# Designing a minibinder for the ATP synthase delta subunit

How can a small protein cover a greasy patch while also satisfying the charged and polar groups around it? This helical site on ATP synthase subunit delta, from Wolbachia pipientis subsp. Culex pipiens, poses that problem. Burying nonpolar side chains is generally favorable, but polar groups that lose their water need new partners.

Target sequence: MNMKNNNLVSSYARALFHVSGSRLGIIRKEVEFLLAFFKDQDVFVYLSHPMVSLLHKKEAILSIKENLSENLVKFIMVTLANKRSRLLILILEKFLNLVRESENELEITIKSAEILKKPDIKIITESLNFLGKIIKVSHVVDPSILGGFVVRYGFNVIDASLKSYLDRLVDLSKMEMLKIRNCI

Starting binder, 92 residues: MSNKELFEKLEERFKEIEEKASGKASDERKIFVKVIKIIIKKIEKLLESGKDEDKVQDLLIRLAIGLQVLKDAPDEEDLADHIEDVVDEIDD

Backbone model:
Amino acid sequence: MNMKNNNLVSSYARALFHVSGSRLGIIRKEVEFLLAFFKDQDVFVYLSHPMVSLLHKKEAILSIKENLSENLVKFIMVTLANKRSRLLILILEKFLNLVRESENELEITIKSAEILKKPDIKIITESLNFLGKIIKVSHVVDPSILGGFVVRYGFNVIDASLKSYLDRLVDLSKMEMLKIRNCI
Amino acid sequence: MSNKELFEKLEERFKEIEEKASGKASDERKIFVKVIKIIIKKIEKLLESGKDEDKVQDLLIRLAIGLQVLKDAPDEEDLADHIEDVVDEIDD
Repeated sequence: MNMKNNNLVSSYARALFHVSGSRLGIIRKEVEFLLAFFKDQDVFVYLSHPMVSLLHKKEAILSIKENLSENLVKFIMVTLANKRSRLLILILEKFLNLVRESENELEITIKSAEILKKPDIKIITESLNFLGKIIKVSHVVDPSILGGFVVRYGFNVIDASLKSYLDRLVDLSKMEMLKIRNCI
Repeated sequence: MSNKELFEKLEERFKEIEEKASGKASDERKIFVKVIKIIIKKIEKLLESGKDEDKVQDLLIRLAIGLQVLKDAPDEEDLADHIEDVVDEIDD
């Protein structure tokens, strides 16, 4: 693999990483499944083969799309359309490496309705040390938070806000048809 | 994450990438940035209409890839080669 292809693999992998957002954990598991499945059935040789048409490569991915998130399917289809099918396996492997690296180093963002004093920020940060190596702490004031605070770390959110608590009480009253938990 | 939330995140990322760009931009980089701006405007129009959610998602993926290529660009000729990675679906 030449230097230009390695840069493309990294760029595509980082793009998938950012697109995944809060669904990173789900997409990670789907990528792990894909890589194991391709290895077991030699599908990666098929996808990288120069004699296999783009249409046939797309059909192979569509045959298993029911097991995959729509965002991941779209990413794969864009990758194939951009004639990067030979790099697809490497892109997915690099993506998993990025996820593993992100889980070992944490950046946290604390959003609060009011400015938090340094001791409060320190207490919150120290309560999260068990999750990993916290390398950066950011504090943002967001008046739309009715009270409490929200912490984002890696791809997780801890929502200790008054709004979240009230929203949960309302959801319980309405027979729990709301899907707000997908955002927490 | 909704398409709108992802779009807002990618717009912020574009702004950060351009703020950190130093020195004089090459002609290839200028062209690539113009293509990125066109994609952003197309996504804005589609989001406002509430139509073509599948097209919006495709454009968001292409935008994410393009922004990362712009950030990672090892040289100007690589940017020119990758313009088509980003623009194949602008004309519908």

All structures here, and all gains, losses and neutral effects, are computed rather than measured.

At the start, binder I61 and I65 on helix 3 cover target Y12, A15, V19, F75 and V78. Binder helices 1 and 4 reach the rim, including target H18 and R84. Each variant is compared with the baseline, the best design so far. Residues belong to the binder unless marked as the target's.

## Variant 1

What happens with M1->Q, D58->F, I61->L and D85->R?

Prediction: Binding weakens sharply, and no reliable complex emerges. In the baseline, I61 sits on the nonpolar patch, while D85 on helix 4 forms a salt bridge with target R84. Reversing that charge may cause repulsion, though the four effects cannot be separated.

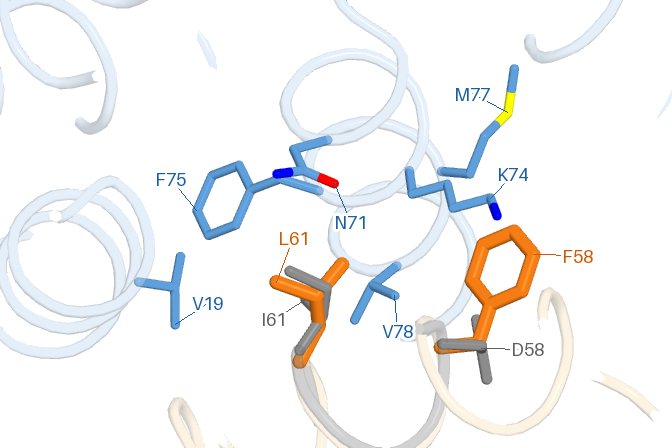
I61->L and D58->F near target V19, K74, F75 and V78, with old side chains gray, new ones orange and target residues blue. These views use one predicted model apiece and draw its polar contacts as dashes; some don't hold up in repeat predictions, and the text doesn't count them.

## Variant 2

How do Q57->E, Q68->L and D88->S fare?

Prediction: A large loss is predicted, with the binder's placement uncertain. Q57 normally lies against target E70, which could repel a glutamate. Leucine removes a polar group beside target S11 and R14, while D88 has no lasting contact to lose.

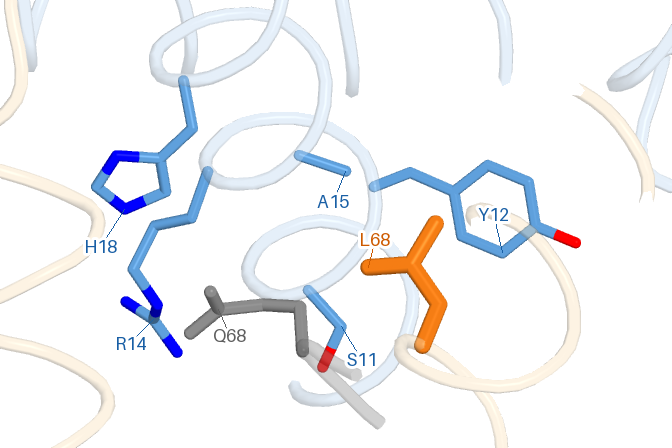
Q68->L, overlaid on the baseline pose, beside target S11, R14 and H18.

## Variant 3

What does Q68->E do alone?

Prediction: It is predicted to strengthen binding greatly, and becomes the baseline. Glutamine at this helix 3 position simply rests against target S11 and R14. The similarly sized but charged glutamate adds a salt bridge to target R14, a hydrogen bond to target H18 and a backbone hydrogen bond with target S11. These links plausibly explain the gain.

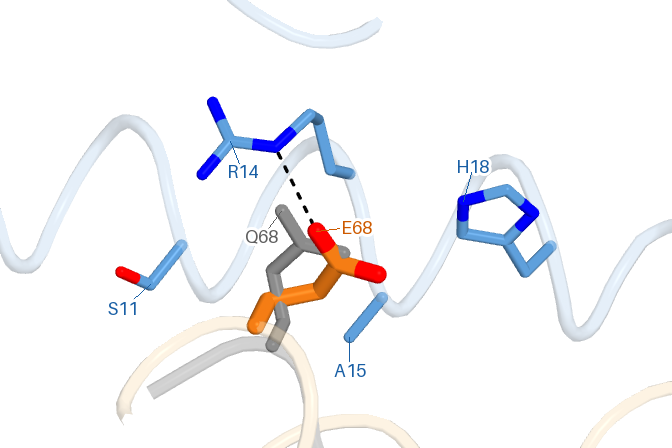
Q68->E with target S11, R14, A15 and H18.

## Variant 4

Does R62->Q change anything?

Prediction: Binding is expected to stay about level, so R62 remains. Both side chains touch target V78 and hydrogen-bond to target N82, suggesting that the positive charge is dispensable.

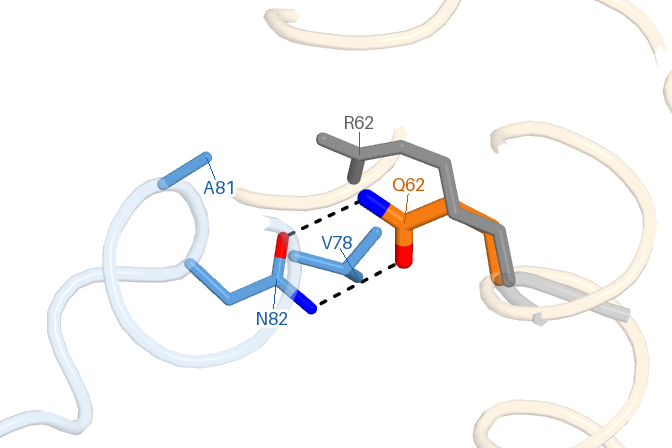
R62->Q beside target V78, A81 and N82.

## Variant 5

What follows from R13->K, I61->K, E68->F and V69->Q?

Prediction: The predicted loss is large, and no dependable pose is found. Lysine at 61 would bring charge onto the nonpolar patch, and phenylalanine cannot reproduce the polar side-chain bonds of E68. Either could contribute.

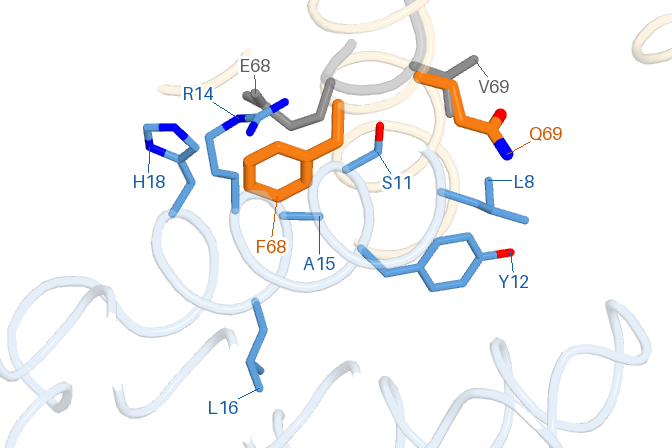
E68->F and V69->Q, overlaid on the baseline pose, near target L8, S11, R14 and H18.

## Variant 6

How does binding respond to I61->G, D78->N and H82->Q?

Prediction: It weakens greatly, leaving the binding geometry unresolved. Glycine removes the side chain that meets target V19, K74, F75 and V78, and may loosen helix 3. The helix 4 substitutions could also disturb contacts with target K4 and L8.

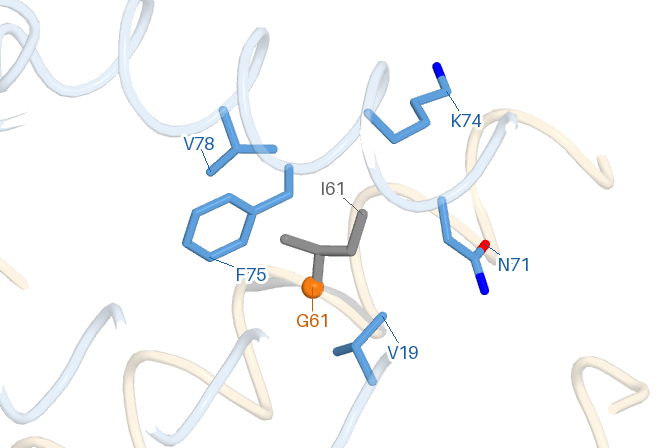
I61->G, overlaid on the baseline pose, facing target V19, K74, F75 and V78.

## Variant 7

What is the effect of D54->S?

Prediction: The computed effect is roughly neutral, and D54 stays. On helix 3, a salt bridge to target K74 gives way to a hydrogen bond, which apparently serves about as well.

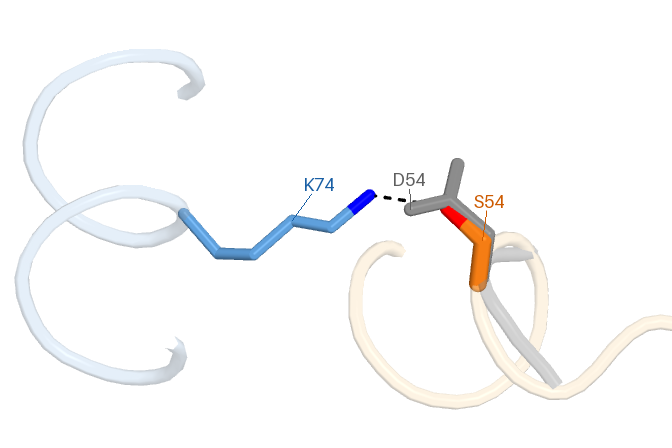
D54->S next to target K74.

## Variant 8

Where do Q57->M, R62->Q, E68->D and D81->E lead?

Prediction: They bring a large predicted loss. The shorter D68 keeps the salt bridge to target R14 but loses the hydrogen bonds with target H18 and S11, hinting that charge alone is insufficient. However, M57 also loses contact with target E70. Positions 62 and 81 keep their partners.

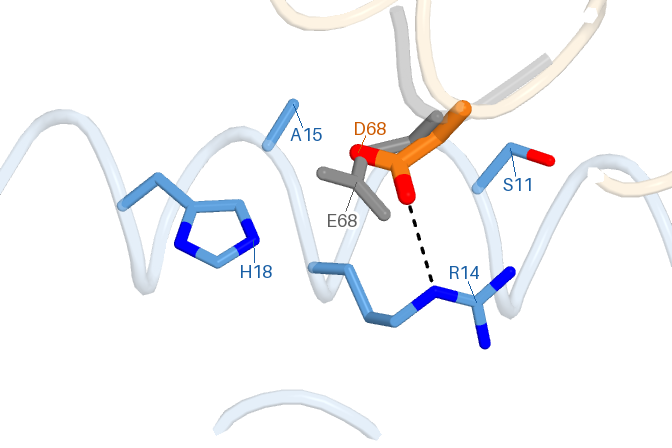
E68->D with target S11, R14, A15 and H18.

## Variant 9

What comes of I31->E, D58->E and K71->R?

Prediction: The trio is predicted to strengthen binding and is carried forward. R71 on helix 3 now lies against target R14 despite their like charges, as flat arginine groups sometimes do. Position 58 still only grazes target V78, and position 31 on helix 2 makes no lasting contact. The contacts do not clearly explain the gain.

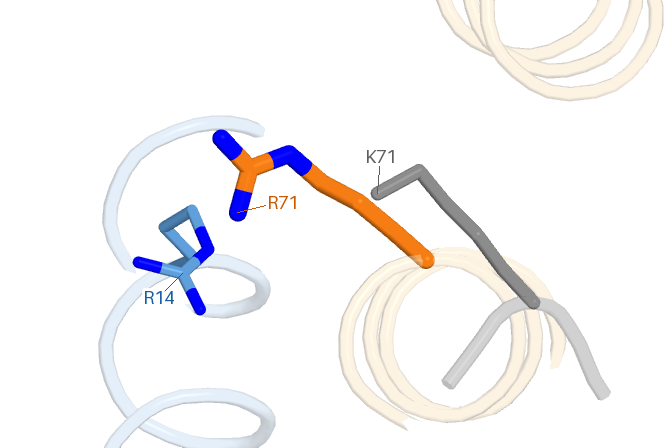
K71->R beside target R14.

## Variant 10

How do D54->W, R62->K and E68->V perform?

Prediction: Binding weakens markedly, with no trustworthy pose. Neither tryptophan nor valine can maintain the baseline's salt bridges to target K74 and R14, and valine cannot hydrogen-bond to target H18. These losses may add up.

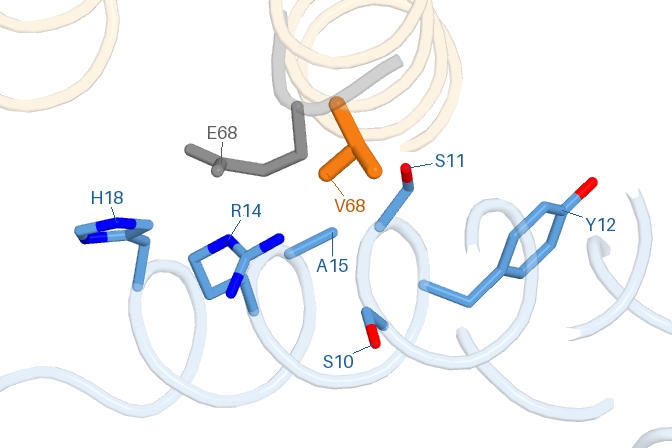
E68->V, overlaid on the baseline pose, near target S11, R14 and H18.

## Variant 11

What about Q57->R, E68->Q, R71->H and P74->A?

Prediction: A steep loss is predicted, and the binder cannot be placed reliably. Restoring Q68 undoes the substitution of variant 3, making it a likely contributor. R57 would also put positive charge near target K74.

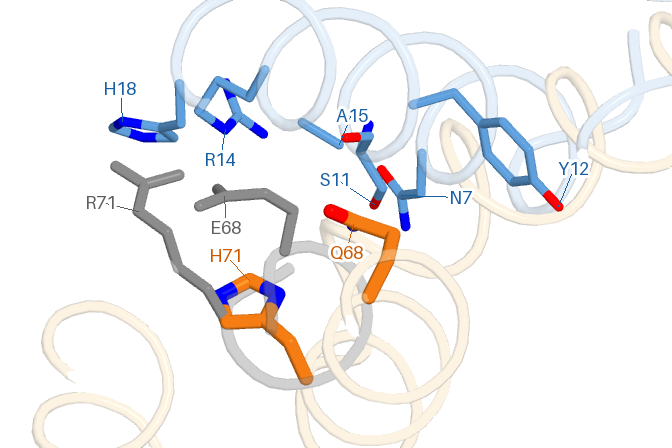
E68->Q and R71->H, overlaid on the baseline pose, near target S11, R14 and H18.

## Variant 12

What does D54->S do on the current baseline?

Prediction: Modelled binding is essentially unchanged, and serine is not adopted. It trades the salt bridge to target K74 for a hydrogen bond while removing a negative charge near target E70. The effects may offset each other.

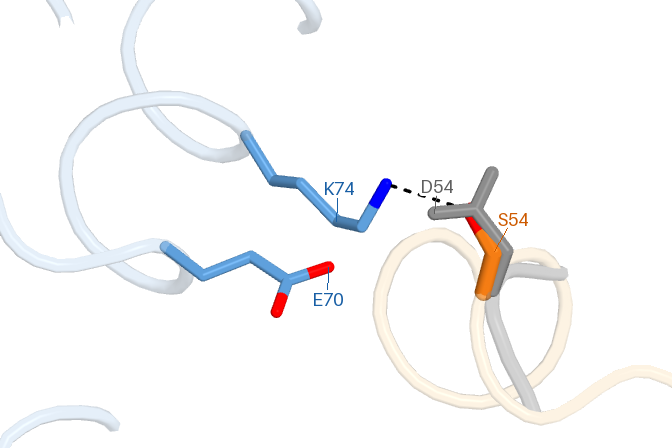
D54->S with target E70 and K74.

## Variant 13

How do D54->Y, R71->Q and D72->Q affect binding?

Prediction: They are predicted to weaken it. Y54 touches target K74 without a salt bridge. Q71 and Q72 both let go of target R14, although Q72 hydrogen-bonds to target S10 and S11. Losing two charge pairs is a plausible cause.

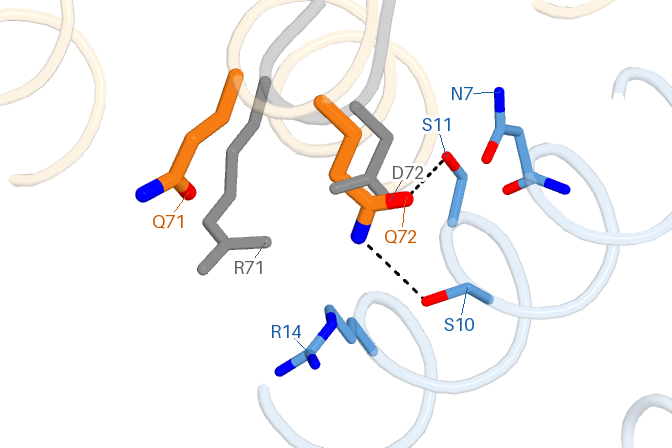
D72->Q and R71->Q near target N7, S10, S11 and R14.

## Variant 14

What results from L10->F, Q57->L, E68->Y and H82->N?

Prediction: This is a predicted gain, and all four enter the baseline. On helix 1, F10 presses against target H18 and V19, where leucine made little contact. L57 adds contact with target N71, and binder N82 hydrogen-bonds to target R84.

Y68 gives up the salt bridge but retains the hydrogen bonds with target H18 and S11, so a negative charge here appears optional in this setting. No single substitution can take the credit.

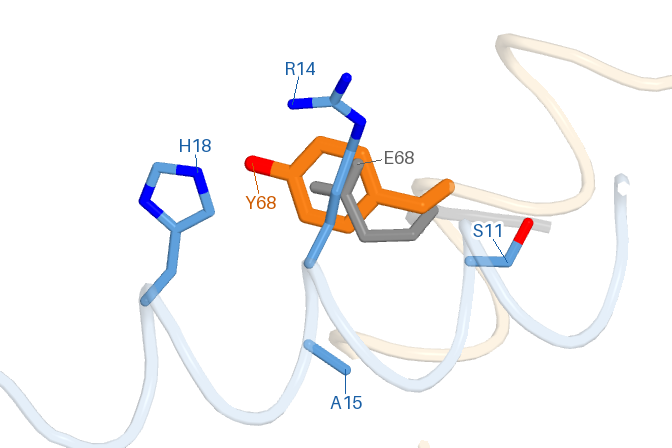
E68->Y with target S11, R14, A15 and H18.

## Variant 15

How do F10->S, R62->Y, Y68->H and N82->Y compare?

Prediction: Together they are predicted to weaken binding greatly. Binder S10 hydrogen-bonds to target H18 but loses the ring's packing. H68 lacks both of tyrosine's hydrogen bonds, and Y82 loses hold of target L8 and R84. Y62 keeps its partners, so the other three seem likelier causes.

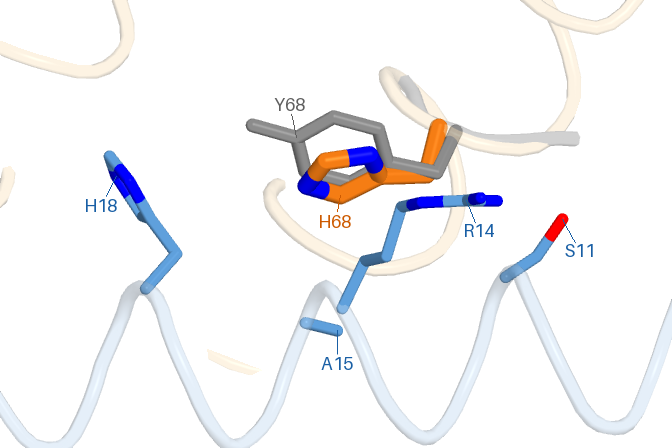
Y68->H with target S11, R14, A15 and H18.

## Variant 16

What happens with E58->D, R71->K, D75->K and D88->E?

Prediction: A loss is predicted. Contacts at the substituted positions change little, leaving the cause unclear. Elsewhere, E77 loses its salt bridge to target K4 and binder N82 leaves target L8 and R84, although D72 regains a salt bridge to target R14.

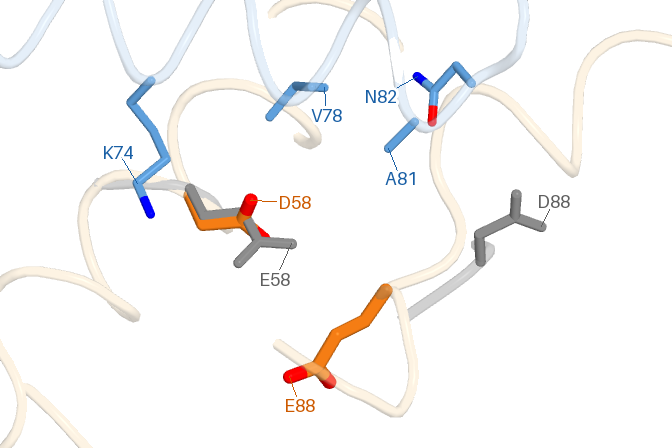
E58->D and D88->E with target K74, V78, A81 and N82.

## What this target wants

Variant 14 is the best overall, with a confidently modelled interface and a large predicted gain over the start. It carries L10->F, I31->E, Q57->L, D58->E, Q68->Y, K71->R and H82->N.

Final binder: MSNKELFEKFEERFKEIEEKASGKASDERKEFVKVIKIIIKKIEKLLESGKDEDKVLELLIRLAIGLYVLRDAPDEEDLADNIEDVVDEIDD

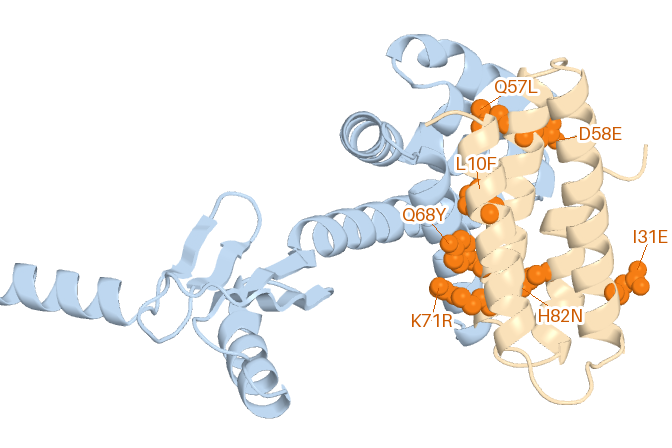
The final complex, with the target pale blue, the binder pale orange and side chains that differ from the start as orange spheres.

The predictions favor a nonpolar center on helix 3, with I61 and I65 covering the target's greasy patch, flanked in the best design by F10 and L57. At position 68, they favor a side chain that reaches and hydrogen-bonds to target H18, as glutamate and tyrosine do. Q68->E is the only gain traced to one substitution.

Around the rim, the favored design pairs acidic D54, E77 and D85 with target K74, K4 and R84, respectively, and binder N82 adds a hydrogen bond to target R84. Serine at 54 and glutamine at 62 are tolerated, suggesting that hydrogen bonding suffices there.

The predictions disfavor glycine or lysine at 61, arginine at 85, short or purely nonpolar side chains at 68, and removing the acids at 54 and 72 together. Each of these warnings comes from combined substitutions, so the individual causes remain inferences.